Client: The target is a polyhydroxyalkanoic acid system protein from Gammaproteobacteria, possibly just one domain of it. What chemical problem does the site pose?

Consultant: It mixes acidic side chains with hydrophobic ones, across a helix and neighboring strands. A binder has to cover the greasy parts without stranding carboxylates or backbone groups away from water. The structures and outcomes here are all computed, and none has been checked by experiment.

Client: The target sequence is: MAFRISLPGVTGALAGTGLHFLTAIQIESMSTIDIRSLHTLNHDAALIAADELAQDLAQKFAIDYGWDGDVIHFERPGVHGQIEVHDQRIEIRAHLGFLLIMLKPAIEQEIVRYLREHFGCDI

The starting nanobody, numbered sequentially rather than by an antibody scheme, is: QVQLQESGGGLVQAGGSLRLSCAASGGTDRISAMGWFRQAPGKEREFVAASDWIDDSTYYADSVRGRFTISRDNAKNTVYLEMNSLKPEDTAVYYCAAALGSNSRGIEGRYYVFWGQGTQVTVSS

What happens with the binder substitutions R30K and G101Y?

Consultant: R30, in CDR1, lies against target D51 and Q55 and forms a salt bridge with D51. G101, in CDR3, grazes target Y65 and G66. The pair is predicted to be very harmful, leaving no reliable pose. Lysine keeps the charge, so tyrosine's bulk is a plausible cause, though neither change is isolated.

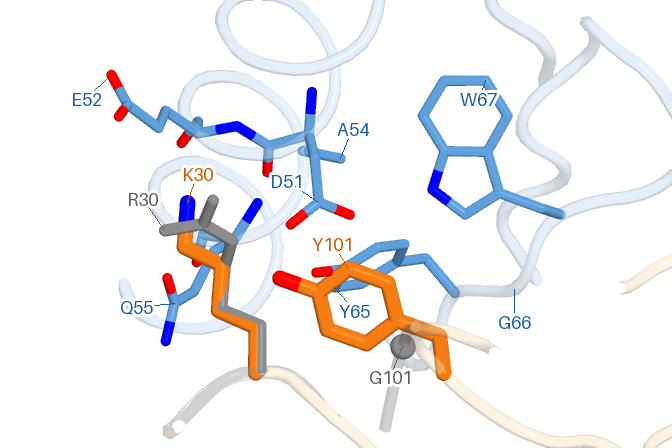
R30K and G101Y are overlaid on the earlier pose near target D51, Q55 and Y65, with old side chains gray, new ones orange and target residues blue. Only one of the repeated predictions is pictured each time, with dashes for its possible hydrogen bonds; a bond that most other predictions lack is treated as absent in the text.

Client: And N103Q with R105K?

Consultant: Both are in CDR3. N103 brushes target D64, Y65 and G66, while R105 rests on G66 and H73. This design ranks far lower than the start, and its placement is uncertain. Even conservative changes may upset this loop's fit along the strands.

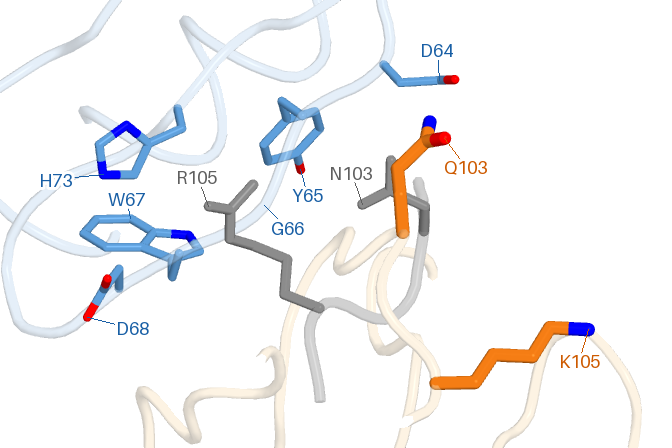
N103Q and R105K are overlaid on the earlier pose near target D64, G66 and H73.

Client: What about R105N with G106K?

Consultant: R105 covers target G66 and H73, while its neighbor G106 makes no lasting contact. Predicted affinity falls sharply, with no dependable binding geometry. Asparagine may lack arginine's reach, or the loop may need glycine's flexibility.

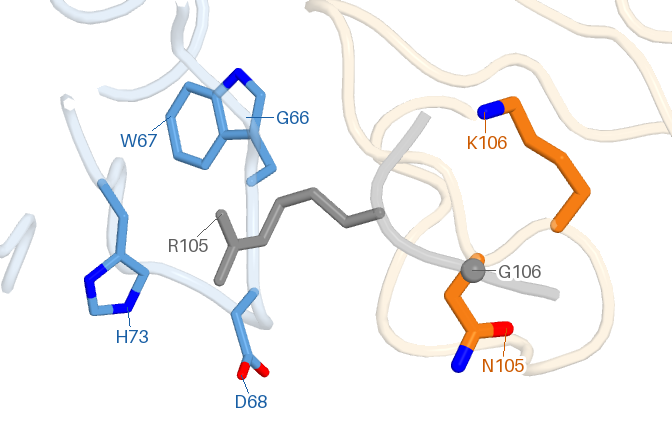
R105N and G106K appear near target G66, D68 and H73.

Client: How do R110Q and V113Y fare?

Consultant: In CDR3, R110 packs and pairs its charge with target D68, and its backbone hydrogen-bonds to that of G69. V113 sits on target W67. The result is a large predicted loss, without a settled pose. Glutamine gives up the charge, and tyrosine may crowd the tryptophan.

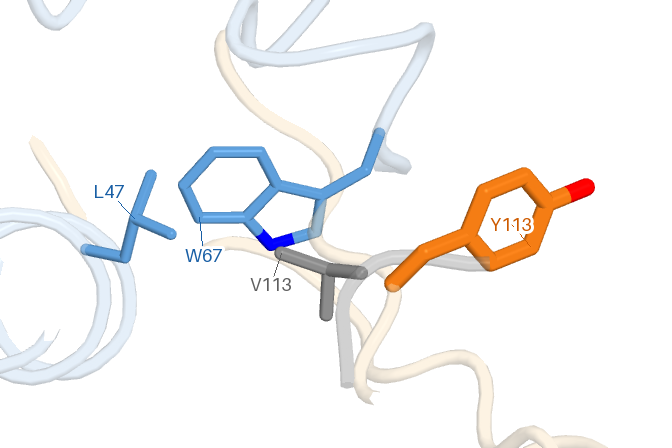
V113Y is overlaid on the earlier pose beside target L47 and W67.

Client: Suppose G101I is paired with S102R.

Consultant: G101 skims target Y65 and G66. S102 hydrogen-bonds to target D64 and to the backbone of Y65, partly through its own backbone. The predicted effect is strongly negative, and no convincing complex emerges. Bulky side chains could keep this stretch from approaching the strand.

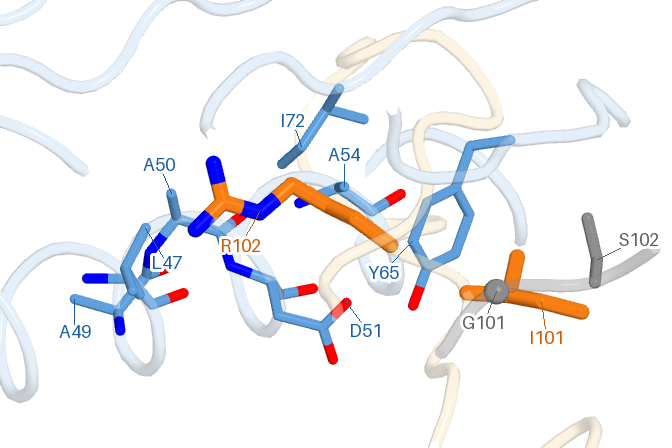
G101I and S102R are overlaid on the earlier pose near target L47, D51 and Y65.

Client: What of L100S and S102L?

Consultant: L100, also in CDR3, leans on target D51, and S102 bonds to D64 and Y65. This combination ranks much lower, with no trustworthy pose. The cause could be reduced packing at 100 or a larger, nonpolar group at 102.

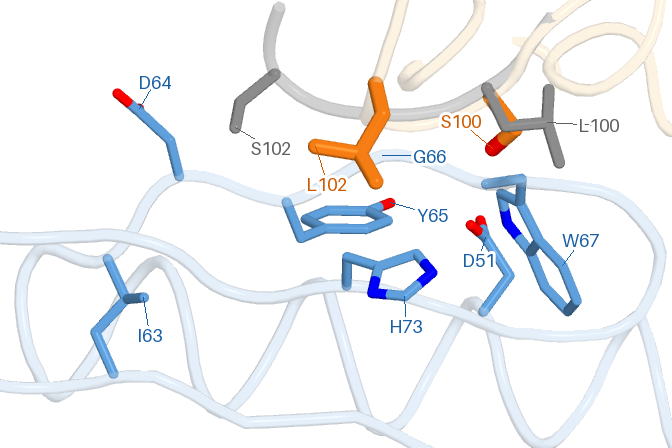
L100S and S102L are overlaid on the earlier pose near target D51, D64 and Y65.

Client: And G101I together with R105W?

Consultant: G101 lightly meets target Y65 and G66, and R105 lies over G66 and H73. Predicted affinity drops steeply, and the binder finds no clear position. Every design with G101I fares poorly, which hints at crowding, but an accompanying substitution could be responsible each time.

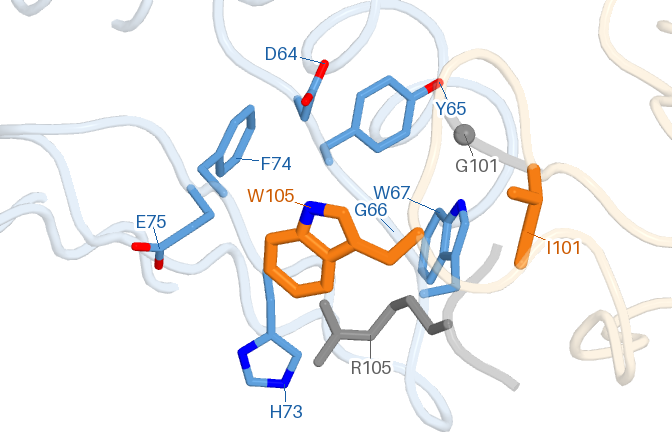
G101I and R105W are drawn with target Y65, G66, H73 and E75.

Client: How about S102N and Y111F?

Consultant: S102 has its hydrogen bonds to target D64 and Y65, and Y111 in CDR3 rests against target D68. A heavy loss is predicted, with the pose unresolved. Asparagine may be too big despite being polar, and phenylalanine lacks a hydroxyl that could suit the acidic surroundings.

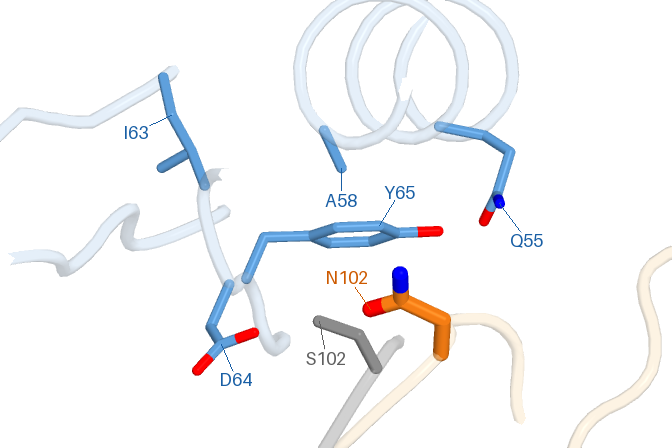
S102N is shown near target Q55, D64 and Y65.

Client: What do L100H and Y111G do?

Consultant: L100 contacts target D51, and Y111 contacts D68. Together they are predicted to be severely harmful, giving no credible arrangement. Histidine changes the shape and polarity of one packing group, while glycine removes the other. The starting design remains the incumbent.

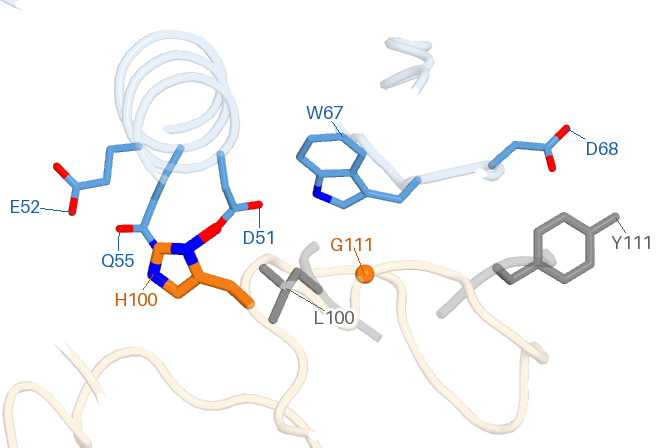
L100H and Y111G appear with target D51, W67 and D68.

Client: What about G27Q with S102G?

Consultant: G27, in CDR1, has no stable target contact, whereas S102 bonds to target D64 and Y65. This design ranks higher and becomes the incumbent, with both substitutions carried forward.

The pose shifts. Q27 meets target I48, and G102 keeps a backbone hydrogen bond to Y65. Binder R30 gains packing on target I48 and E52, and L100 on L47, while packing is lost between binder Q1 and target I48, R105 and G66, and R110 and D68. Removing the serine side chain may let the loop reseat, though Q27 could also contribute.

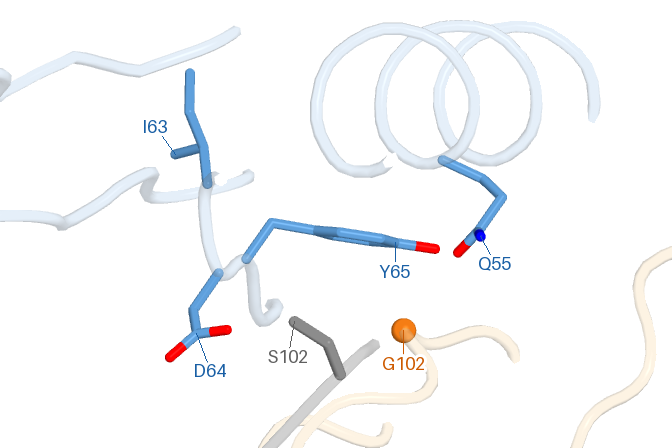
S102G is shown beside target Q55, D64 and Y65.

Client: From there, what happens with G102S and V113I?

Consultant: G102 bonds through its backbone to target Y65, and V113 now packs against target L47. The predicted effect is sharply negative, and the pose becomes unreliable. Serine is tolerated in the starting design, so it may fit the shifted loop poorly, or isoleucine may be too large.

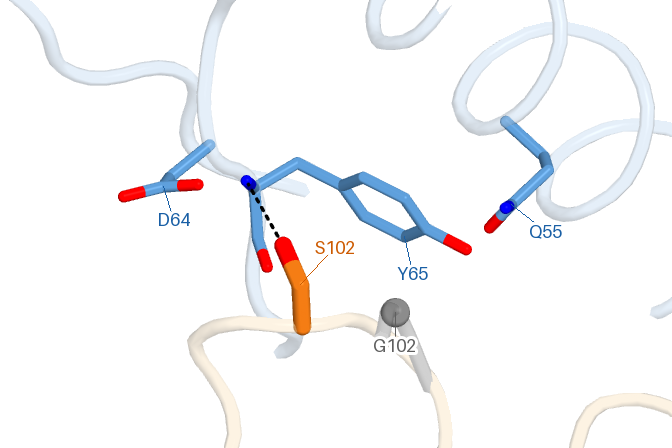
G102S is drawn near target Q55, D64 and Y65.

Client: And G102W with N103Q?

Consultant: G102 holds that bond to target Y65, while N103 just reaches target Q55. The design ranks far below the incumbent and has no well-defined pose. Tryptophan fits the suspicion that 102 has little room, although N103Q also appears in an earlier poor design.

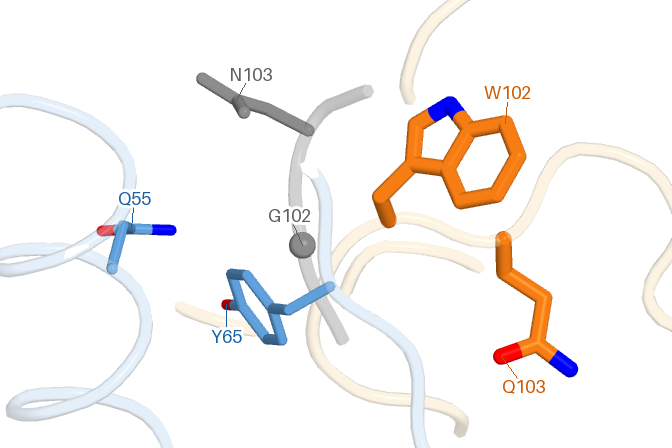
G102W and N103Q appear beside target Q55 and Y65.

Client: What about E108V and R110S?

Consultant: Neither CDR3 residue has a persistent target contact in the incumbent. The pair brings a predicted gain, and both substitutions are kept.

S110 hydrogen-bonds to target D68 and pairs backbones with G69, while V108 stays out of contact. Binder N103 gains a backbone bond with target Y65, S104 packs on G66, and R30 bonds to the backbone of D51. Binder R30 and L100 lose their packing on target I48, and G109 loses its backbone bond with W67. A short hydroxyl side chain may suit this position, and removing glutamate may ease repulsion from the acidic surface; their shares cannot be separated.

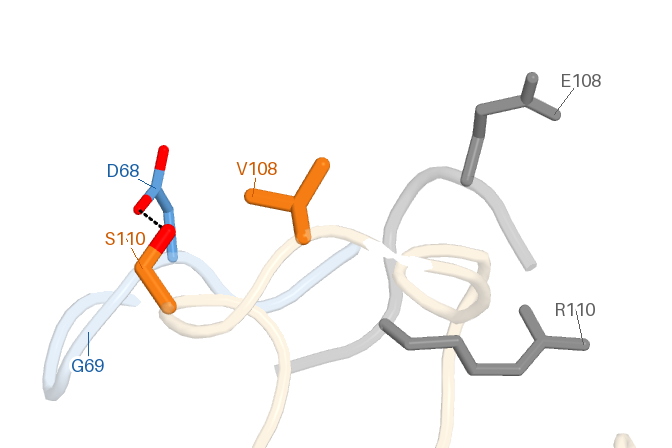
E108V and R110S are shown near target D68 and G69, with the earlier binder overlaid on the new pose.

Client: How do S104R and G109E fare?

Consultant: In CDR3, S104 lies on target G66 and W67 and hydrogen-bonds to the W67 backbone. G109 has no regular contact. Predicted affinity rises, making this the incumbent.

R104 stretches over target G66 and H73 and forms salt bridges with D68 and E75. Binder L100 regains target I48, while E109 makes no steady contact. Arginine's long, positive side chain is the likelier contributor, since it reaches both carboxylates, but it is not assessed alone.

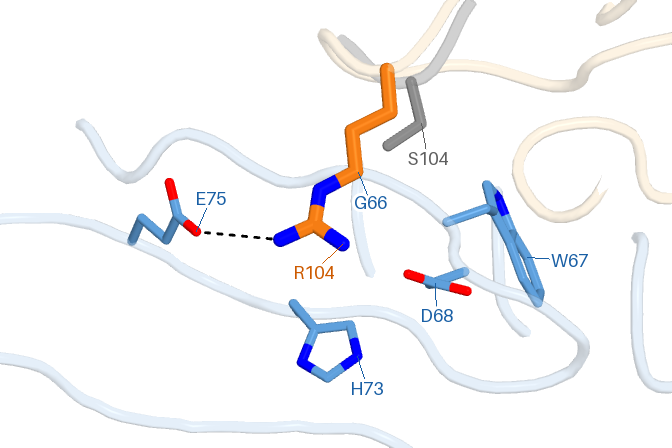
S104R is drawn with target G66, D68, H73 and E75.

Client: What if G101S is combined with R104K?

Consultant: G101 now makes a backbone hydrogen bond to target D51, and R104 bridges D68 and E75. A large loss is predicted, with no secure pose. Lysine may not span the acids as arginine's broad guanidinium does, or even serine may crowd position 101.

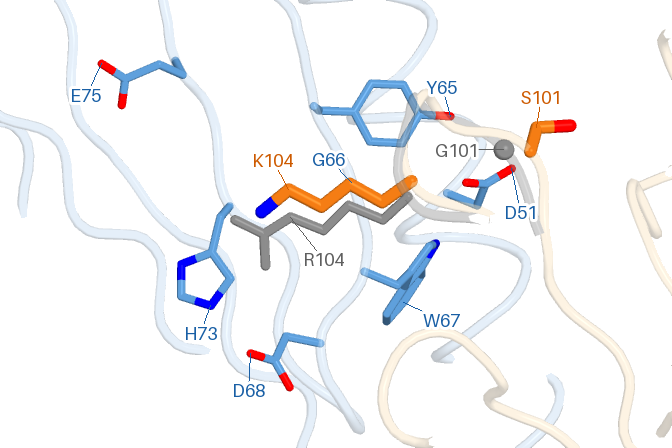
G101S and R104K appear near target D51, D68, H73 and E75.

Client: And D29S with D56G?

Consultant: Binder D29 in CDR1 and D56 in CDR2 both lack lasting target contacts. The pair is predicted to be harmless but ranks about level, so it is not kept. Neither new residue engages the target. Binder R30 trades packing on target D51 for Q55 and gains a hydrogen bond to Y65. Removing negative charge at these positions apparently offers little.

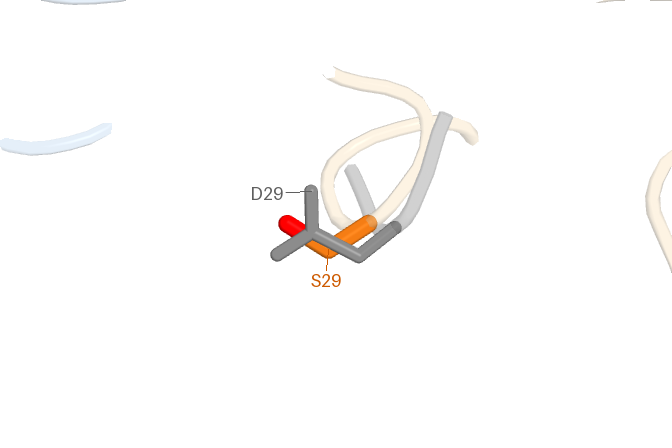
D29S is shown with no target residue close enough to draw.

Client: What about L100V and N103S?

Consultant: L100 packs against target I48, D51 and W67, and N103 pairs backbones with Y65. This design ranks far lower, so the incumbent stands.

The pose moves. V100 retains target I48 and D51 but misses W67, and S103 only grazes Q55. Binder G101 and R30 lose their hold on target D51. R30 turns to I48 and a salt bridge with E52, and binder V2 gains a backbone bond to target D44. Valine's shorter reach and the lost strand pairing could both contribute.

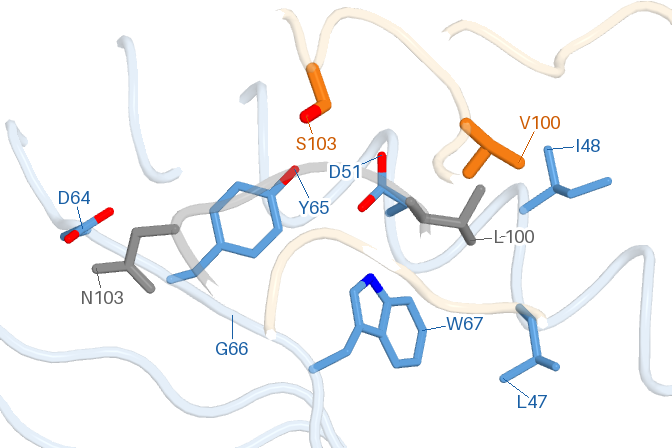
L100V and N103S are drawn with target I48, D51, Y65 and W67.

Client: Which design is best overall?

Consultant: The one carrying G27Q, S102G, S104R, E108V, G109E and R110S. It ranks far above the start, and its interface is predicted with confidence.

Its sequence is: QVQLQESGGGLVQAGGSLRLSCAASGQTDRISAMGWFRQAPGKEREFVAASDWIDDSTYYADSVRGRFTISRDNAKNTVYLEMNSLKPEDTAVYYCAAALGGNRRGIVESYYVFWGQGTQVTVSS

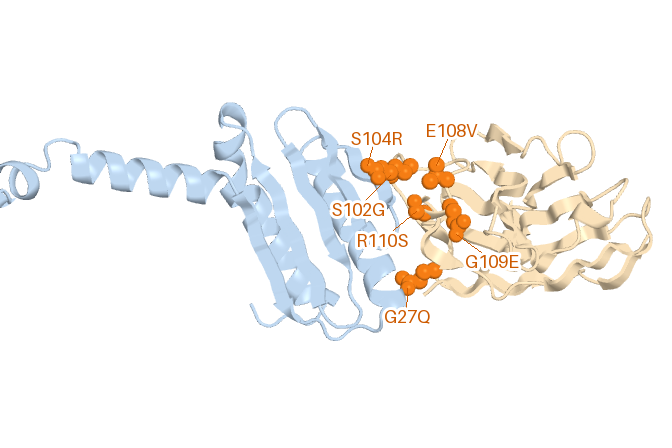
The whole final complex has the target in pale blue, the binder in pale orange and side chains that differ from the start as orange spheres.

Client: So what does this target want from a binder?

Consultant: The predictions favor a CDR3 that brings its backbone close to the target, with glycines at 101 and 102 bonding to target D51 and Y65, and N103 pairing with the Y65 backbone. They favor hydrophobic cover for target L47, I48 and W67, supplied by binder L100, V113 and F114.

For the acids, they favor well-placed partners: arginine at binder 30 for target D51, arginine at 104 for D68 and E75, and a small hydroxyl side chain at 110 beside D68, where Y111 also packs.

They argue against bulk at 101 and 102, shortening L100, enlarging V113, and treating lysine as equivalent to arginine. Because the substitutions come in pairs, each of these single-position lessons remains an inference.